Student: The target is bacterial dihydrofolate reductase, an enzyme of folate metabolism. Its sequence is MSATYKAVAAMAANRVIGKDGALPWKLTEDMKFFRALTTGHPIVMGRKTWESLGRPLPNRRNIVLSRNMEPVEGAEVVRSLGELRALQLSGDVYVIGGAEIYRLLMPDCAAIYLTVLTTDAEGDTCFPESEGEFPKVTVLQHIPGVAEWRLYERTNKNRS

The starting minibinder is NLRKGYRKFLDKQREKVKDKSPKEAVDFMLKQADKYVKDKKLRKYIKKQLREAQKFPIFYALFN

Co-folded model of the target and the binder:
Amino acid sequence: MSATYKAVAAMAANRVIGKDGALPWKLTEDMKFFRALTTGHPIVMGRKTWESLGRPLPNRRNIVLSRNMEPVEGAEVVRSLGELRALQLSGDVYVIGGAEIYRLLMPDCAAIYLTVLTTDAEGDTCFPESEGEFPKVTVLQHIPGVAEWRLYERTNKNRS
Amino acid sequence: NLRKGYRKFLDKQREKVKDKSPKEAVDFMLKQADKYVKDKKLRKYIKKQLREAQKFPIFYALFN
Repeated sequence: MSATYKAVAAMAANRVIGKDGALPWKLTEDMKFFRALTTGHPIVMGRKTWESLGRPLPNRRNIVLSRNMEPVEGAEVVRSLGELRALQLSGDVYVIGGAEIYRLLMPDCAAIYLTVLTTDAEGDTCFPESEGEFPKVTVLQHIPGVAEWRLYERTNKNRS
Repeated sequence: NLRKGYRKFLDKQREKVKDKSPKEAVDFMLKQADKYVKDKKLRKYIKKQLREAQKFPIFYALFN
């Protein structure tokens, strides 16, 4: 069975995911959602994300995609998409950012779990506009005035 | 090392920030670092990582 890559992200209504426009909402539910979704699966992240976590996420196979990173305890470092594929991962594999990693891996993703806030945020880093390639949209949860948790999936039309 | 010091700092913050938004939590933790982290090198490192941690999904995972 081959790997199924799925992106996991949250963004403001104007697509901002970070920097000076840090997410202003209280997200206990989204933290629980993230943990429940990813636990037991490989997670793929960039170097900055790994450094900012400060430790491996427990109960998940931590994979860091970085060209120049030295080997580290608690994670598997791969230096290219080729090395990532050589791991021969199977089942659901979650792409957890940051922005460069989303951009690199989005072509391989079958789905996006996307939390969309009802408000705009200030910032210079945005989630890539990839939703058009994932036309099947399921609303998983909606909290009025707060956020909507969506699942975007590819269809057979997008495989060509 | 700096990474372990950063992780130890974060772990002390968990209960203090659990009910805060990412923005509120990071603003709080930046002030905590200024107030309580006396080693200048570690303090600078912590603040650098906290500014990056404002970005989704890092904040959600800090205490996972």

Where does it sit?

Tutor: In a cleft lined by the target's L23, M31, F34 and I96, and along its W50 to R55 stretch. Every structure and outcome here is computed, with nothing measured in a lab. Each mutant is compared with the parent, the best design so far.

Student: What does F to L at binder position 63 do?

Tutor: It is predicted to impair binding. F63, in helix 4, only grazes the target's R35 and R55, yet the mutant has no reliable placement. The contacts don't explain why.

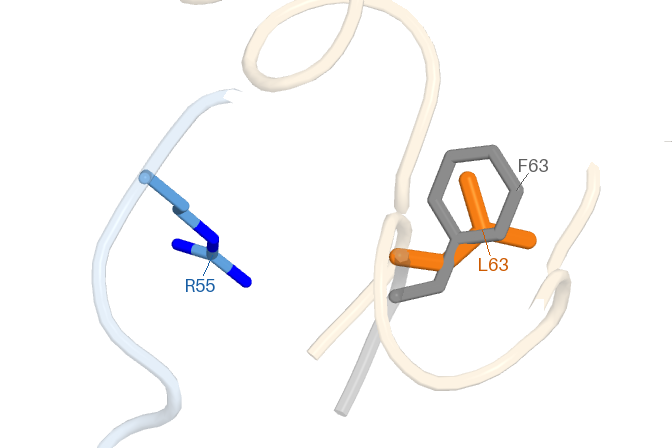
F to L at position 63 near target R55, with the old side chain gray, the new orange and target residues blue. Throughout, dashed lines are the polar contacts of just the one model drawn; the text goes by what most predictions agree on, which may be fewer bonds.

Student: And Y to K at position 6 with I to L at 58?

Tutor: The modelled interface deteriorates, leaving the pose uncertain. Binder Y6 lies against target S52 and G54, hydrogen bonding to the S52 backbone, while binder I58 touches target T49 and S52. Either substitution could be responsible.

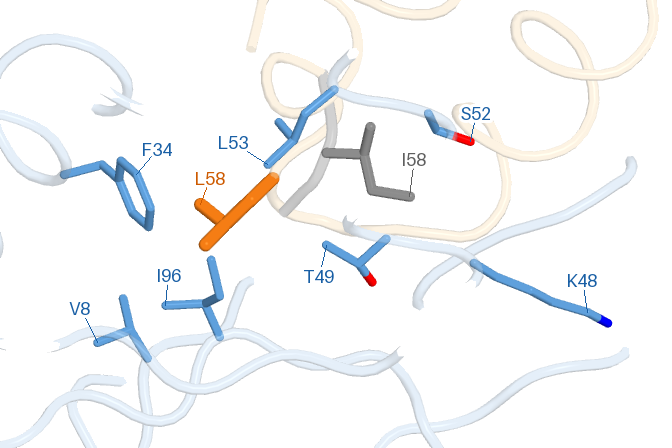
I to L at position 58, overlaid on the parent's pose, near target T49, S52 and I96.

Student: What about Q to N at position 54?

Tutor: That is predicted to stabilize the complex, and it is carried forward. In helix 3, Q54 skims target K19 and L23; the shorter asparagine rests against target G18. The binder shifts, its K55 gaining a backbone hydrogen bond with G18 and its R7 leaving the like-charged target R55. The shorter amide may allow closer seating.

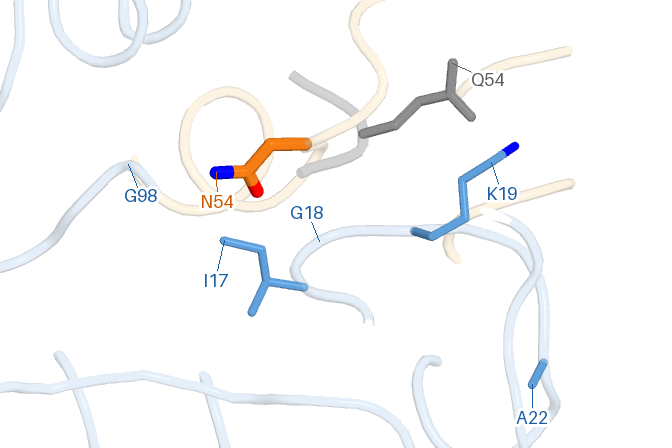
Q to N at position 54, beside target G18, K19 and A22.

Student: F to I at position 56, plus F to L at 59?

Tutor: The pair is predicted to be deleterious, with no dependable pose. Both binder rings touch target M31, and F56 also reaches A10 and G18. Smaller side chains may cover this surface poorly.

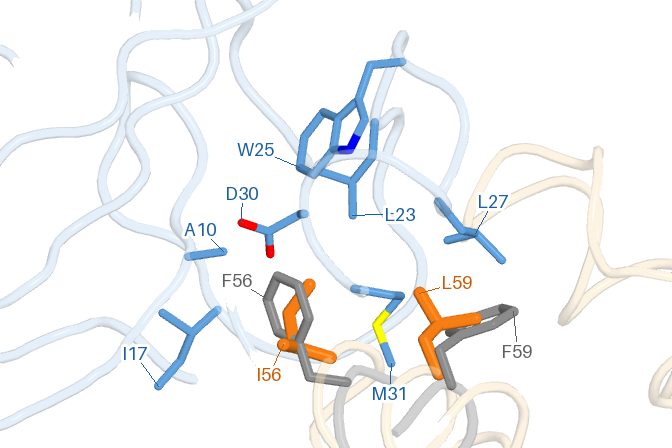
F to I at position 56 and F to L at 59, near target A10 and M31.

Student: How does N to D at position 64 fare?

Tutor: It is predicted to destabilize the complex. The binder's terminal asparagine touches target F34, R35 and R60, hydrogen bonding to R60. Aspartate forms salt bridges with both arginines, but leaves F34, and the shifted binder loses its backbone bond to target G18. Charge pairing apparently isn't enough.

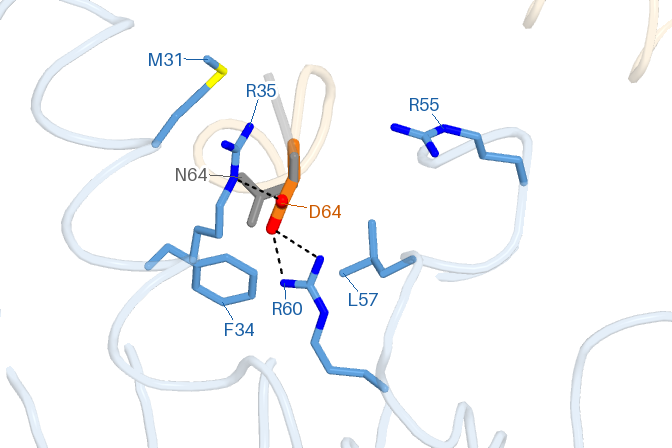
N to D at position 64, with target F34, R35 and R60.

Student: I to V at position 58 with A to Q at 61?

Tutor: The modelled interface deteriorates sharply, and no pose is trustworthy. In this parent, I58 just brushes target S52, while A61 sits against target L53 and bonds through its backbone to R55. Glutamine may crowd that spot, though valine's share is unknown.

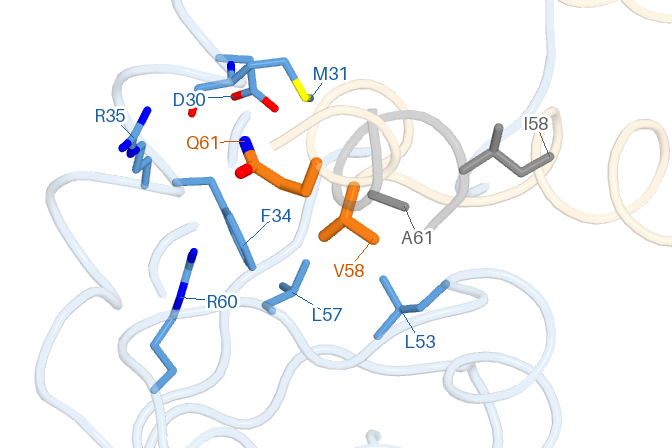
A to Q at position 61 and I to V at 58, overlaid on the parent's pose, near target F34 and L53.

Student: K to R at position 23?

Tutor: This is predicted to impair binding. The helix 2 side chain keeps its charge but moves from target G21 to A22. The whole binder shifts, losing its backbone bond to target G18 and returning R7 to the target's R55, which may explain the cost.

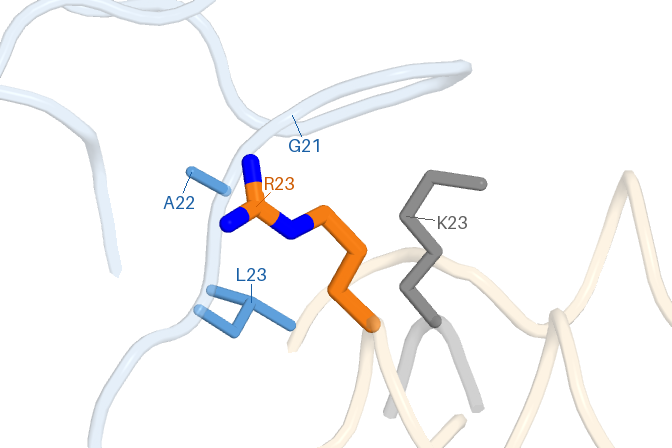
K to R at position 23, by target G21, A22 and L23.

Student: What about F to L at position 59 alone?

Tutor: It is predicted to be strongly deleterious. Binder F59 leans on target M31, and with leucine the placement becomes unreliable. Aromatic rings pair well with methionine, which may be what leucine cannot replace.

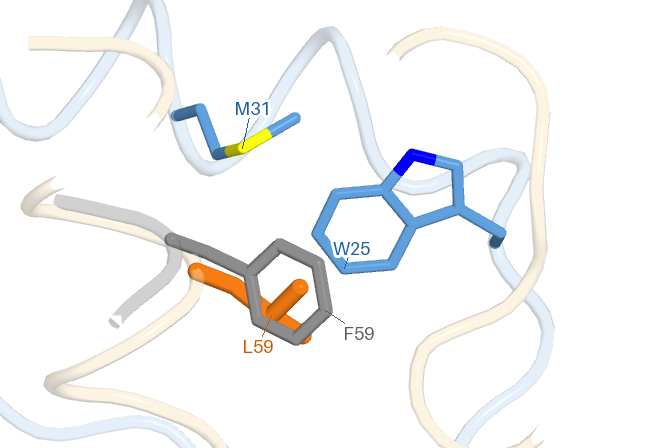
F to L at position 59, with target W25 and M31.

Student: And R to M at position 3?

Tutor: That is predicted to destabilize the complex, leaving no credible pose. In helix 1, R3 lies along target W50 and G54 and hydrogen bonds to the W50 backbone. Methionine's side chain cannot donate such a bond.

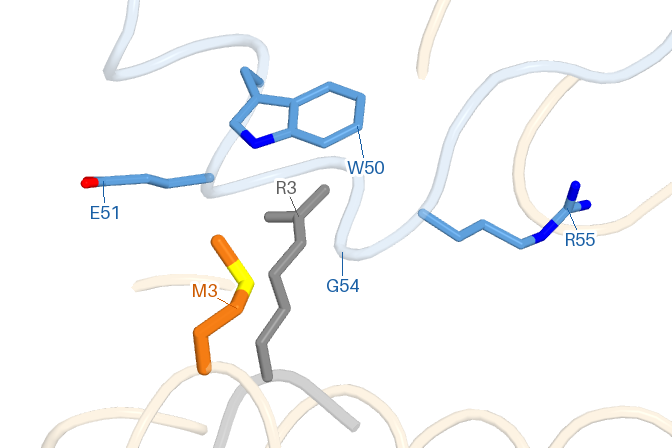
R to M at position 3, near target W50 and G54.

Student: I to H at position 58 with N to E at 64?

Tutor: The modelled interface improves greatly, and both are carried forward. Where isoleucine hardly meets target S52, histidine nestles against V8, A9 and F34 and hydrogen bonds to D30, suiting a greasy pocket with an acidic residue in it. Glutamate turns the hydrogen bond with target R60 into a salt bridge and adds a backbone bond to R55. The pose shifts too, and neither substitution can take sole credit.

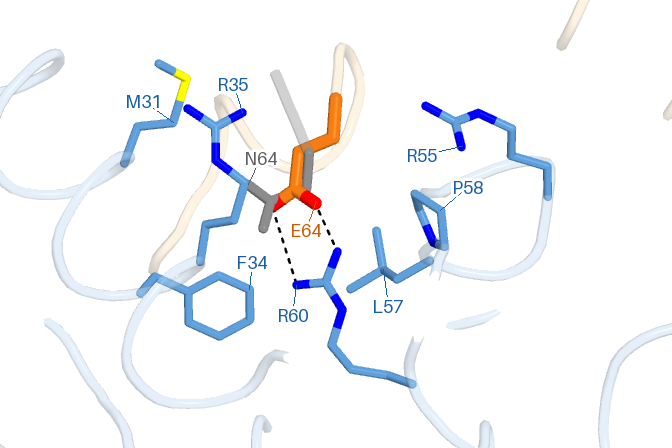
N to E at position 64, with target R35, R55 and R60.

Student: F to I at position 56 with E to D at 64?

Tutor: Together they are predicted to impair binding severely. Binder F56 now lies against target T49, L53 and I96; isoleucine trades these for S52. Aspartate pairs with target R35 and R60 but loses the backbone bond to R55. Lost packing and shorter reach could both contribute.

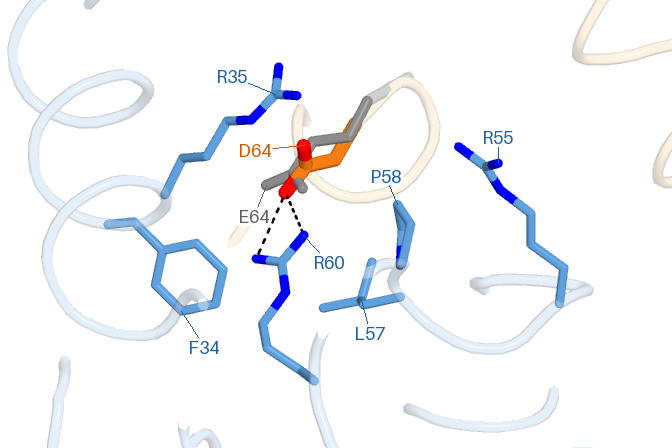
E to D at position 64, with target R35, R55 and R60.

Student: P to L at position 57?

Tutor: It is predicted to be highly beneficial, and joins the parent. This loop proline touches target A9, A10 and Y102. Leucine keeps A9 and Y102 and extends to I17, W25 and F127, probably filling a hydrophobic pocket more completely. Binder D19 also gains a backbone bond to target K26.

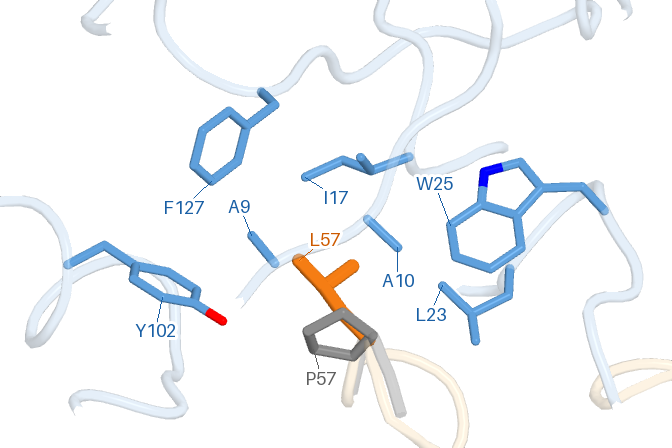
P to L at position 57, among target I17, W25, Y102 and F127.

Student: R to K at position 3?

Tutor: The modelled interface deteriorates badly. Lysine loses the bond to the target's W50 backbone and scarcely reaches W50 or G54. With methionine also faring poorly, arginine's long reach and guanidinium group seem to matter beyond charge alone.

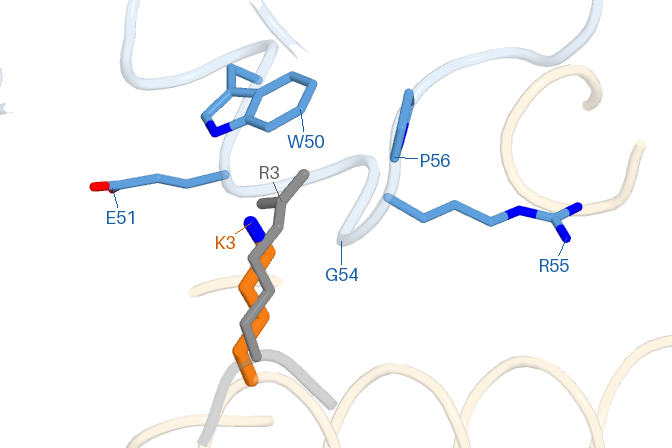
R to K at position 3, beside target W50 and G54.

Student: F to S at position 56?

Tutor: That is predicted to destabilize the complex greatly. The ring's contacts with target T49, L53 and I96 vanish, and serine only brushes I17. A small polar group presumably leaves this largely nonpolar surface uncovered.

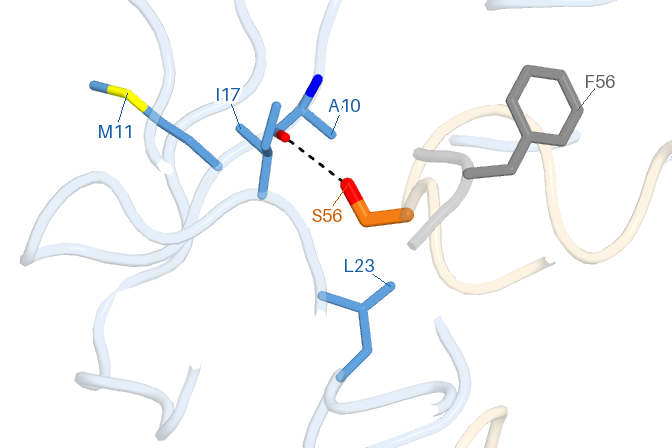
F to S at position 56, with the parent overlaid on the new pose, near target I17 and L23.

Student: F to W at position 56 with Y to W at 60?

Tutor: They are predicted to be very deleterious. Binder W56 makes only glancing contact with target L23 and I96. Binder W60 keeps target M31 but exchanges L27 and T28 for W25 and D30, and binder N54 loses its bonds to target L23. Either larger ring may fit badly.

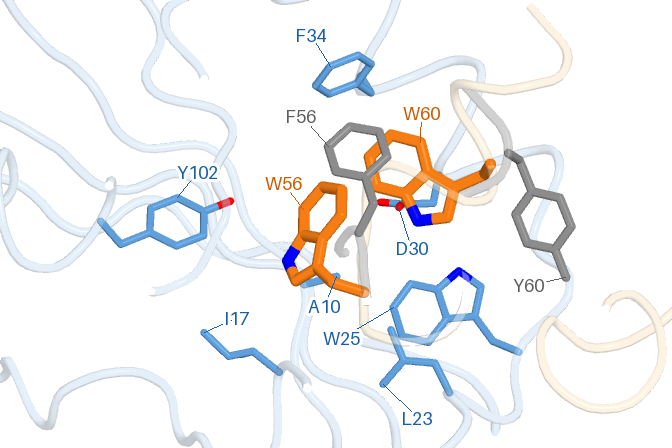
F to W at position 56 and Y to W at 60, near target L23, W25 and D30.

Student: R to W at position 51 with F to E at 63?

Tutor: This mutant is predicted to impair binding heavily, and its placement is uncertain. Binder R51 and F63 merely skim target G21 and R55 respectively, so the contacts offer little explanation. An effect on the binder's own fold is possible.

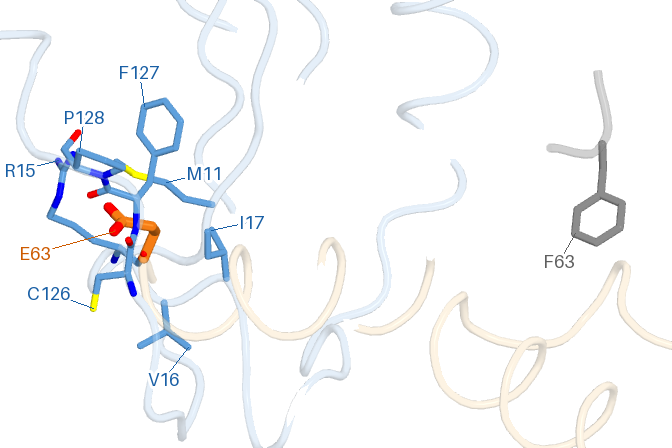
F to E at position 63, overlaid on the parent's pose, near target V16, I17 and F127.

Student: Y to Q at position 6?

Tutor: The modelled interface deteriorates markedly. Glutamine hydrogen bonds to the backbone of target E51 and S52, but loses the tyrosine's packing against S52 and G54. The flat ring seems to supply something hydrogen bonds cannot.

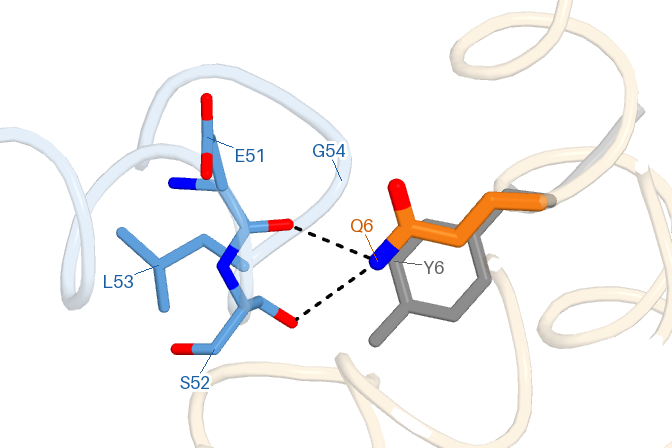
Y to Q at position 6, along target E51, S52 and G54.

Student: Which design comes out best overall?

Tutor: The one with Q to N at position 54, P to L at 57, I to H at 58 and N to E at 64. Its interface is confidently modelled and predicted to be far better than the start's. Its sequence is NLRKGYRKFLDKQREKVKDKSPKEAVDFMLKQADKYVKDKKLRKYIKKQLREANKFLHFYALFE

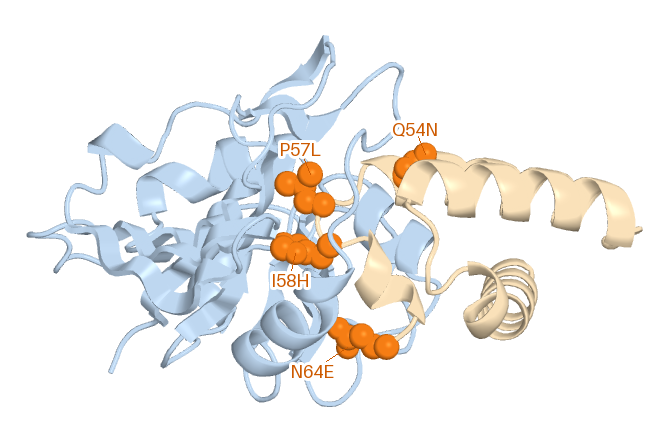
The final complex, target pale blue and binder pale orange, with side chains that differ from the start as orange spheres.

Student: So what does this target want from a binder?

Tutor: The predictions favor a binder loop that fills the cleft: phenylalanine at 56 against target L53 and I96, and leucine at 57 in the pocket of target I17, W25 and F127. They favor histidine at 58 bonding to target D30, together with glutamate at 64 pairing with target R60, and a short amide at 54 by the target's L23 backbone. In helix 1, arginine at 3 and tyrosine at 6 hold the target's W50 to G54 stretch.

They also favor keeping the binder's K23, F59 and F63, and more tentatively its Y60 and A61. They disfavor shrinking the aromatic side chains, tryptophan at both 56 and 60, aspartate at 64, and assuming that lysine and arginine are interchangeable.